# Reading substitutions at a nanobody interface

The target is a transcriptional regulator from Pseudomonadota.

Target sequence: MTELKSLLLSMPFDERECFAAQCGTSIGYLNKAMSKKQKLGPILCVRIEKFSQGKVTRKQLRKDDWQEIWPELLTTKA

Starting nanobody, numbered sequentially along its chain: QVQLVESGGGLVQAGDSLRLSCAASGRTSDIFSMAWFRQAPGKEREFVAAIRWYGGYTYYADSVRGRFTISKDNAKNTVNLRMNSLKSEDTAIYYCAARVFFTPSYGLPESDFDYWGQGTQVTVSS

Folding the sequences together gives this model.
Amino acid sequence: MTELKSLLLSMPFDERECFAAQCGTSIGYLNKAMSKKQKLGPILCVRIEKFSQGKVTRKQLRKDDWQEIWPELLTTKA
Amino acid sequence: QVQLVESGGGLVQAGDSLRLSCAASGRTSDIFSMAWFRQAPGKEREFVAAIRWYGGYTYYADSVRGRFTISKDNAKNTVNLRMNSLKSEDTAIYYCAARVFFTPSYGLPESDFDYWGQGTQVTVSS
């Protein structure tokens, strides 16, 4: 979640709200999840990776269980 | 992925108003912001106005501030540009563009925009 926090802090506040809405959530939810160290749902993780252009990855957001959620990433060559 | 279609261009007299529309289709939930650019003959394409897809924040070039209004119709996935007090200097091809990705730059370079419409001609006669 450190990577997500760094990404959001790189944005003006209004862009943070827009980014969260683009991902299908709210900045309030993301801030709460980061503060309480809550796991983000798999779909939200995928959208964060997509719209951050890989600066924040779904592996980073789901460090403990990404292998079970996205087993195809274990065999990806690049 | 995102398709943009402009409409509403035409020939008008100086001082008139005109309304351009840009209909977005496809993966419109992916859009971060929409913008209008314009290109006059022999000039580079320049920024006109932009709106955030979520939240509705608006931005204007100084040359159009107070005369042009950008807005979004959420029900129709349409962005509009109302152009008031038109001048001959406003004559150009107007392009609708969509930006999907956040970038750290606050300039409005056209390179930040991923999808473009075909353009609509606006001609303002004296």

All structures and outcomes here are computed predictions rather than experimental measurements.

## Variant 1

The starting nanobody, our first incumbent, receives Y to K at position 54 in CDR2, where the tyrosine rests against target C18, A21 and Q22. Predicted binding is weaker. The variant cannot be placed reliably, but a flexible, charged lysine probably covers this uncharged stretch of helix less well than a ring.

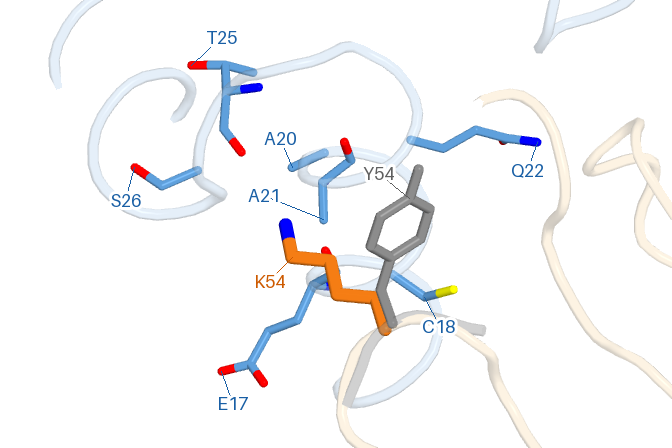
Y to K at position 54, overlaid on the incumbent's pose, with the old side chain gray, the new one orange and target residues, including C18, A21 and Q22, blue. In every panel, a dashed line is a polar contact in that particular model; only those that persist from model to model count as bonds in the text.

## Variant 2

In CDR3, F to I at position 101 replaces a ring lying against target F51 and Q53. This is predicted to impair binding. The new contacts are uncertain; since isoleucine is also hydrophobic, the ring's flat shape may be what matters.

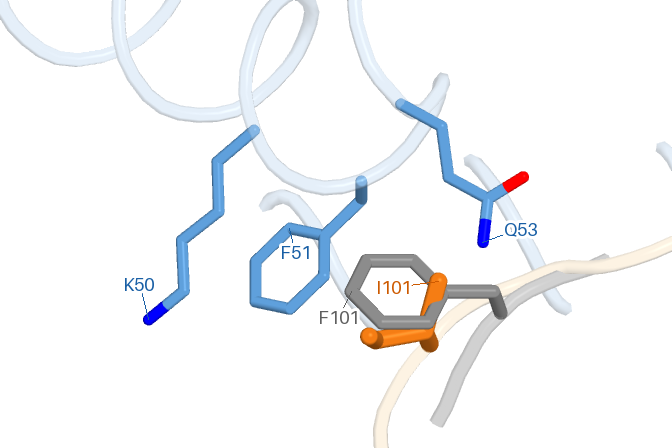
F to I at position 101, beside target K50, F51 and Q53.

## Variant 3

Three substitutions come together: F to W at position 32, R to T at position 52 and Y to L at position 106. In CDR1, F32 nestles among target E15, C18, F19 and Q22. In CDR2, R52 forms salt bridges with target D14 and E15 and touches C18, while CDR3's Y106 meets target P12. Predicted affinity is lower. No dependable pose emerges, and the loss cannot be assigned to any one substitution.

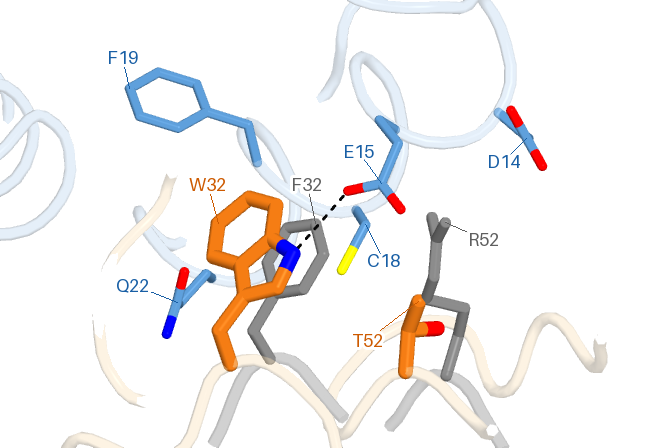
F to W at position 32 and R to T at position 52, with target D14, E15, C18, F19 and Q22.

## Variant 4

Y to M at position 106 removes the binder ring that touches target P12. Predicted binding is about the same, and the incumbent stays. Methionine makes no lasting contact with the target, suggesting that the proline contact contributes little.

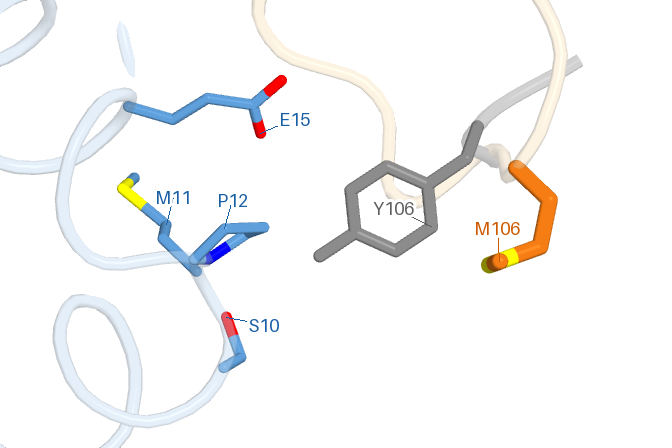
Y to M at position 106, near target M11 and P12.

## Variant 5

This variant combines S to D at position 29, F to W at position 32 and F to Y at position 101. Binder S29 only grazes target Q22, whereas F32 sits against the helix carrying target F19, and F101 against target F51 and Q53. The combination is predicted to destabilize the complex. Its geometry is unresolved. Tryptophan at 32, shared with variant 3, is a suspect, although neither variant isolates it.

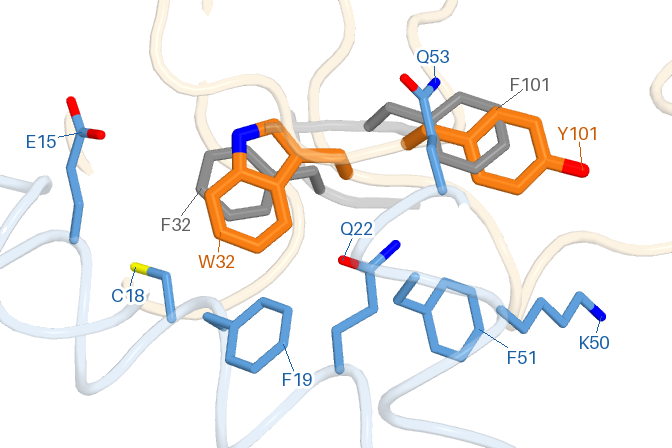
F to W at position 32 and F to Y at position 101, with target residues including F19 and F51.

## Variant 6

D to H at position 30 alters a CDR1 residue that forms a salt bridge with target K50, touches F51 and makes a backbone hydrogen bond to Q22. Predicted binding is weaker. Histidine's placement is unclear, but losing the negative charge opposite the target's lysine is a plausible cause.

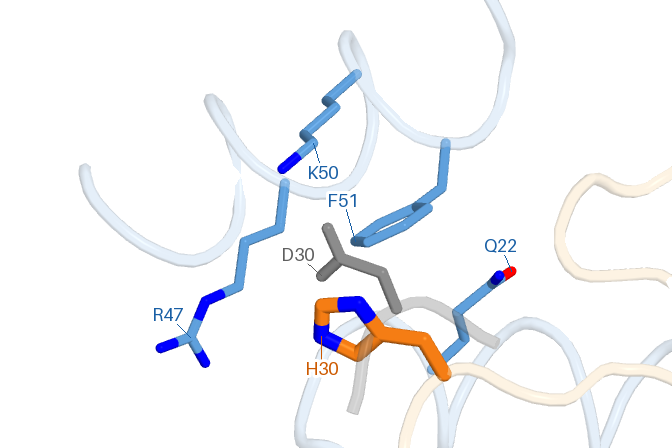
D to H at position 30, with target Q22, R47, K50 and F51.

## Variant 7

F to S at position 101 puts a small polar side chain where the binder's ring meets target F51 and Q53. The substitution is predicted to impair binding. There is no trustworthy pose to inspect, though serine presumably leaves much of the target's phenylalanine uncovered.

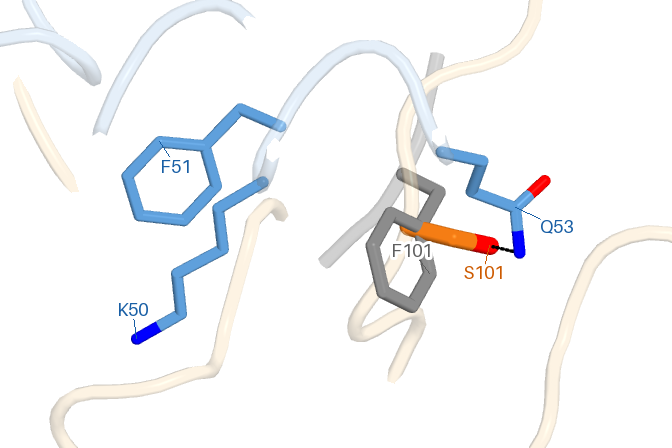
F to S at position 101, beside target K50, F51 and Q53.

## Variant 8

Here the binder takes R to I at position 27, F to H at position 32 and Y to I at position 106. Its R27 lies near the similarly charged target K50, its F32 contacts target E15, C18, F19 and Q22, and its Y106 touches target P12. Predicted affinity is lower. The arrangement is uncertain, and any relief of charge repulsion seems outweighed, perhaps by the more polar ring at 32.

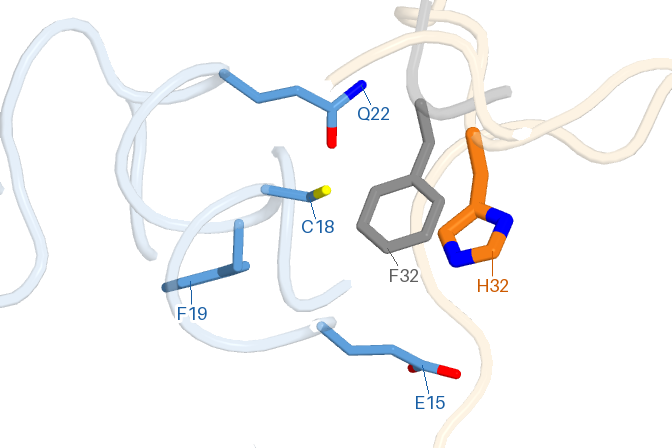
F to H at position 32, among target E15, C18, F19 and Q22.

## Variant 9

F to Q at position 32 changes only the binder ring seated among target E15, C18, F19 and Q22. This is predicted to destabilize the complex. Glutamine's contacts cannot be established, but a polar amide is probably a poor partner for the target's nonpolar C18 and F19.

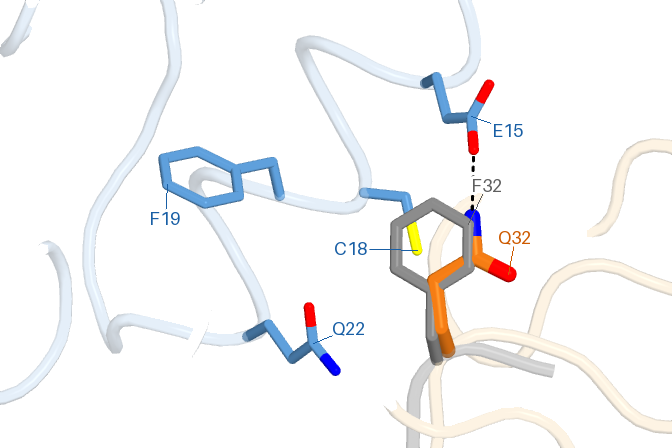
F to Q at position 32, with target E15, C18, F19 and Q22.

## Variant 10

In CDR3, V to S at position 100 replaces a residue that leans on target F51 and makes a backbone hydrogen bond to Q22. Predicted binding is weaker. No reliable pose results. Because serine could in principle keep a backbone bond, lost nonpolar packing is the likelier explanation.

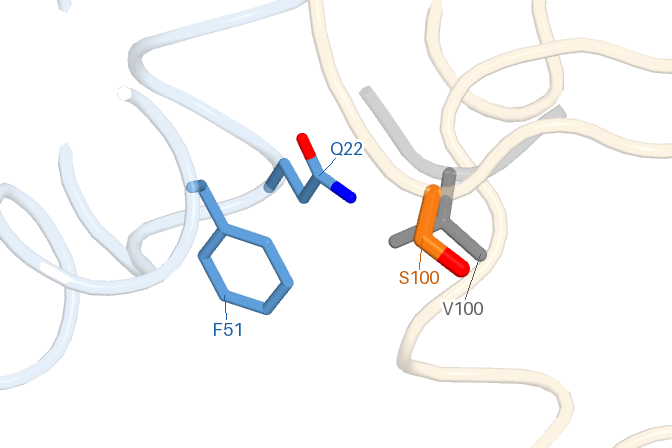
V to S at position 100, next to target Q22 and F51.

## Variant 11

F to L at position 32 puts an aliphatic side chain where the binder's ring contacts target E15, C18, F19 and Q22. Predicted affinity is lower. The pose is again doubtful, but hydrophobicity alone appears insufficient: the site may need phenylalanine's size and flatness.

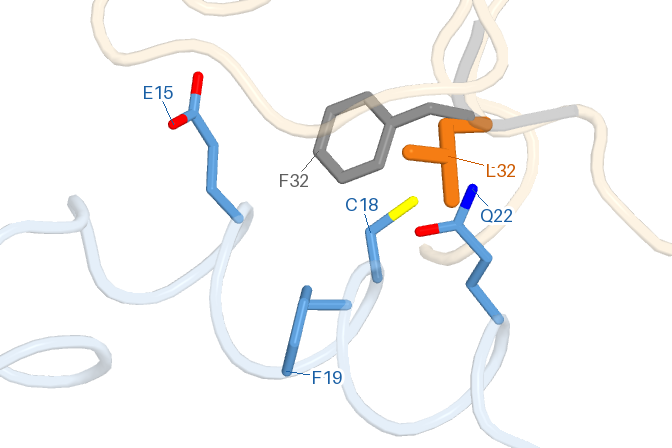
F to L at position 32, overlaid on the incumbent's pose beside target E15, C18, F19 and Q22.

## Variant 12

Y to F at position 106 strips the hydroxyl from the binder ring next to target P12. Predicted affinity is essentially unchanged, so the substitution is not kept. Like methionine, phenylalanine finds no persistent target contact, which suggests that this position is peripheral.

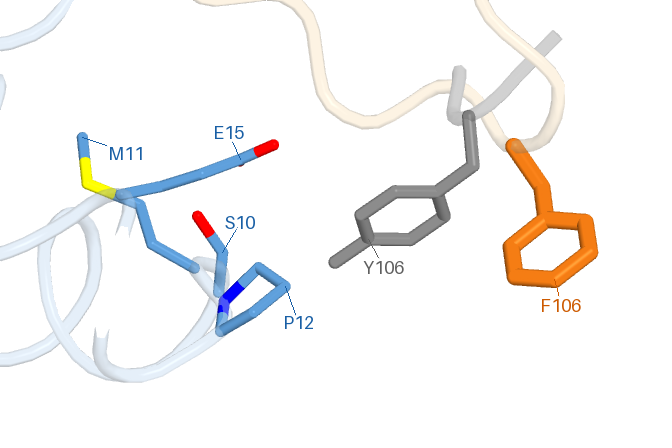
Y to F at position 106, near target M11 and P12.

## Variant 13

The substitutions are I to K at position 31, R to F at position 52 and F to E at position 102. Binder I31 brushes target Q22, R52 pairs with target D14 and E15, and F102 lies against target M11 and E15. Together they are predicted to impair binding. The new contacts are unknown. Glutamate at 102 might repel target E15, but its effect cannot be separated from the others.

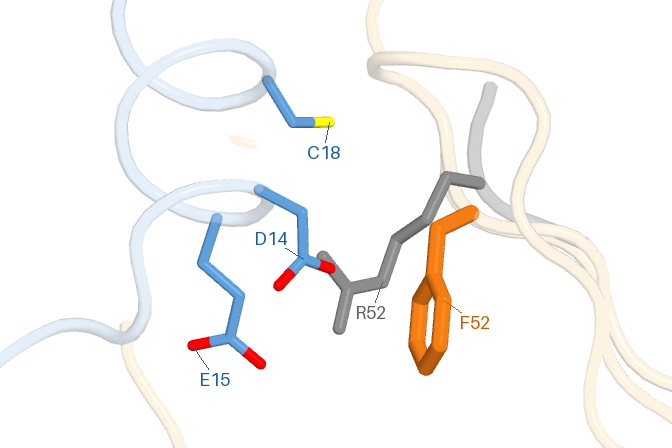
R to F at position 52, overlaid on the incumbent's pose with target D14, E15 and C18.

## Variant 14

Y to W at position 54 enlarges the binder ring covering target C18, A21 and Q22. Predicted binding is weaker. The variant has no well-defined placement. With lysine also disfavored, the surface seems to suit a ring of tyrosine's dimensions.

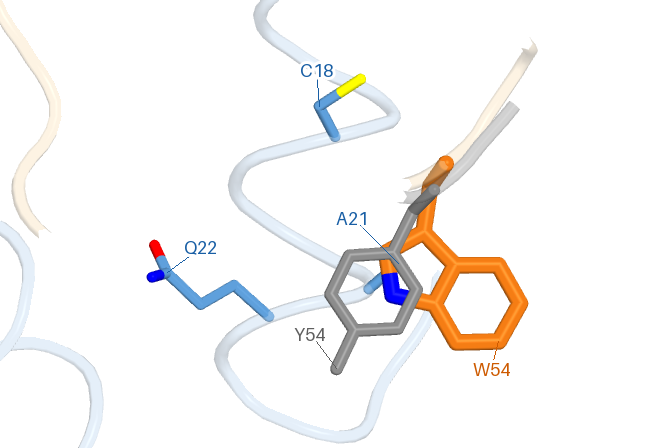
Y to W at position 54, against target C18, A21 and Q22.

## Variant 15

R to L at position 52 removes the binder charge that pairs with target D14 and E15, from a side chain that also touches C18. Predicted binding is far stronger, and this variant becomes the incumbent.

Leucine fits against target D14, E15 and C18. Elsewhere, binder R99 gains a salt bridge with target E15, and binder Y106 leaves target P12. Burying arginine carries a cost in lost hydration that salt bridges do not always repay. Leucine may supply the packing more cheaply while R99 takes over charge pairing.

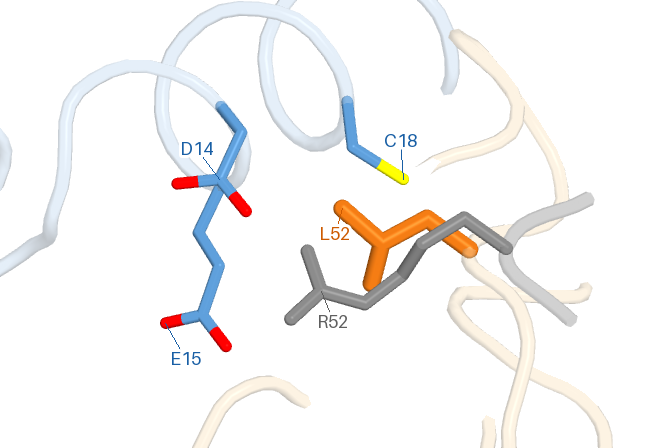
R to L at position 52, with target D14, E15 and C18.

## Variant 16

On the new incumbent, Y to F at position 59 changes a CDR2 residue that hydrogen bonds to target D14. Predicted affinity is much lower, and tyrosine stays. Although the variant cannot be positioned with confidence, only a hydroxyl is missing, which points to that hydrogen bond as an important anchor.

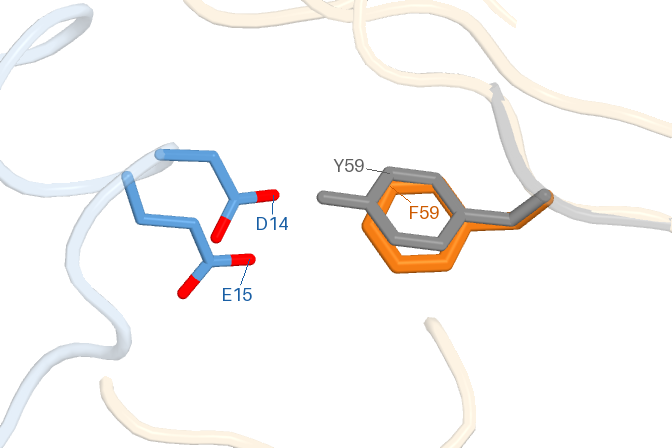
Y to F at position 59, overlaid on the incumbent's pose near target D14 and E15.

## Variant 17

F to Y at position 101 adds a hydroxyl to the binder ring lying on target F51 and Q53. The substitution is predicted to improve binding and joins L52 in the incumbent. Tyrosine keeps those contacts and also reaches target K50. It probably preserves the aromatic fit that isoleucine and serine lack while covering more surface. Variant 5 includes the same substitution, a reminder that companions or background can mask a useful change.

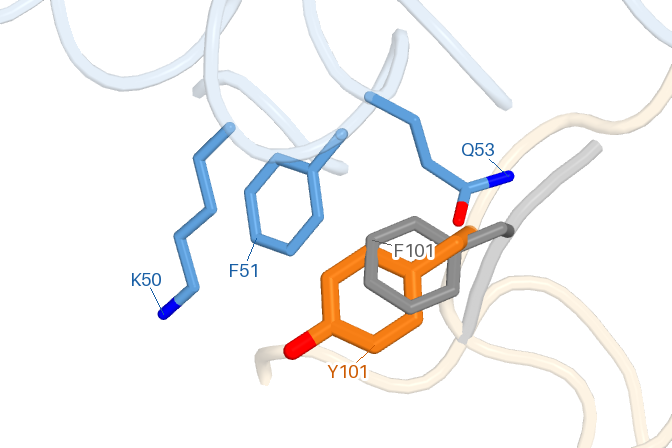
F to Y at position 101, beside target K50, F51 and Q53.

## Variant 18

This variant brings M to V at position 34, Y to S at position 57 and E to A at position 110. Binder Y57, in CDR2, rests on target D14, while binder M34 and E110 have no consistent target contact. The set is predicted to stabilize the complex, and all three carry forward.

Serine still touches target D14 and now hydrogen bonds to it; V34 and A110 remain without steady contacts. The new bond could explain the gain, but indirect effects of the other substitutions cannot be excluded.

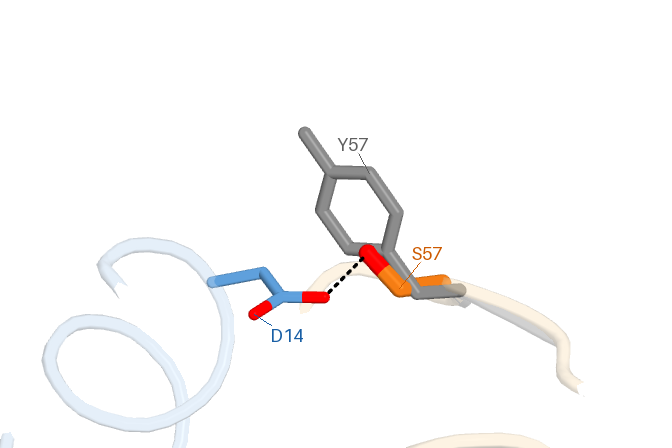
Y to S at position 57, next to target D14.

## Variant 19

L to W at position 52 enlarges the binder side chain that fits against target D14, E15 and C18. Predicted binding is weaker, so leucine stays. Tryptophan retains those contacts and adds a hydrogen bond to target D14, so the contacts do not explain the loss. Its bulk may strain the surrounding fit.

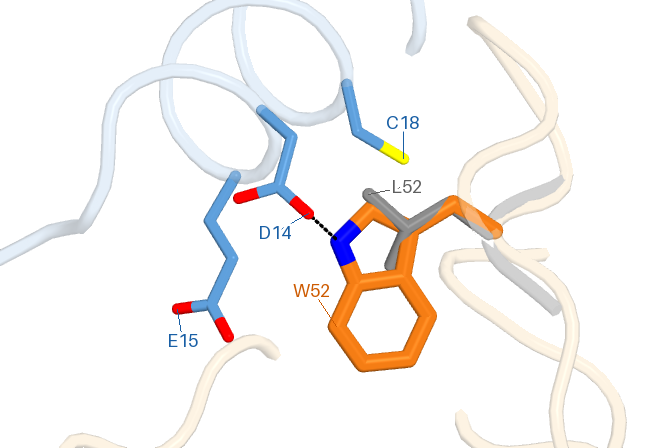
L to W at position 52, with target D14, E15 and C18.

## What this target wants from a binder

The best design is variant 18, whose predicted binding is far stronger than the starting nanobody's. It carries M to V at position 34, R to L at position 52, Y to S at position 57, F to Y at position 101 and E to A at position 110.

Final sequence: QVQLVESGGGLVQAGDSLRLSCAASGRTSDIFSVAWFRQAPGKEREFVAAILWYGGSTYYADSVRGRFTISKDNAKNTVNLRMNSLKSEDTAIYYCAARVYFTPSYGLPASDFDYWGQGTQVTVSS

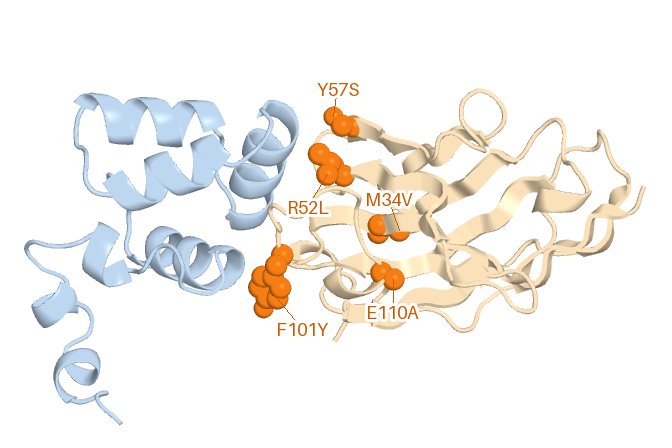
The final complex, with the target pale blue, the binder pale orange and side chains that differ from the start as orange spheres.

The predictions favor well-fitted side chains along the target helix spanning D14 to Q22: phenylalanine at binder position 32, leucine at 52 and tyrosine at 54, with binder F102 retained against target M11 and E15. Target D14 appears well served by hydroxyl groups, from binder Y59 and, less certainly, S57.

Around target K50 and F51, they favor an acidic residue at binder position 30, nonpolar valine at 100 and an aromatic ring at 101, preferably tyrosine. In the final complex that tyrosine contacts target F51 and Q53, so its earlier reach to K50 is an uncertain explanation for the preference. Binder position 106 tolerates methionine or phenylalanine.

The predictions argue against removing the rings at 32, 54 or 101, the charge at 30 or the hydroxyl at 59, against serine at 100, and against tryptophan at 52 or 54. Even beside the target's acidic D14 and E15, they strongly prefer leucine's packing at binder position 52 to arginine's salt bridges.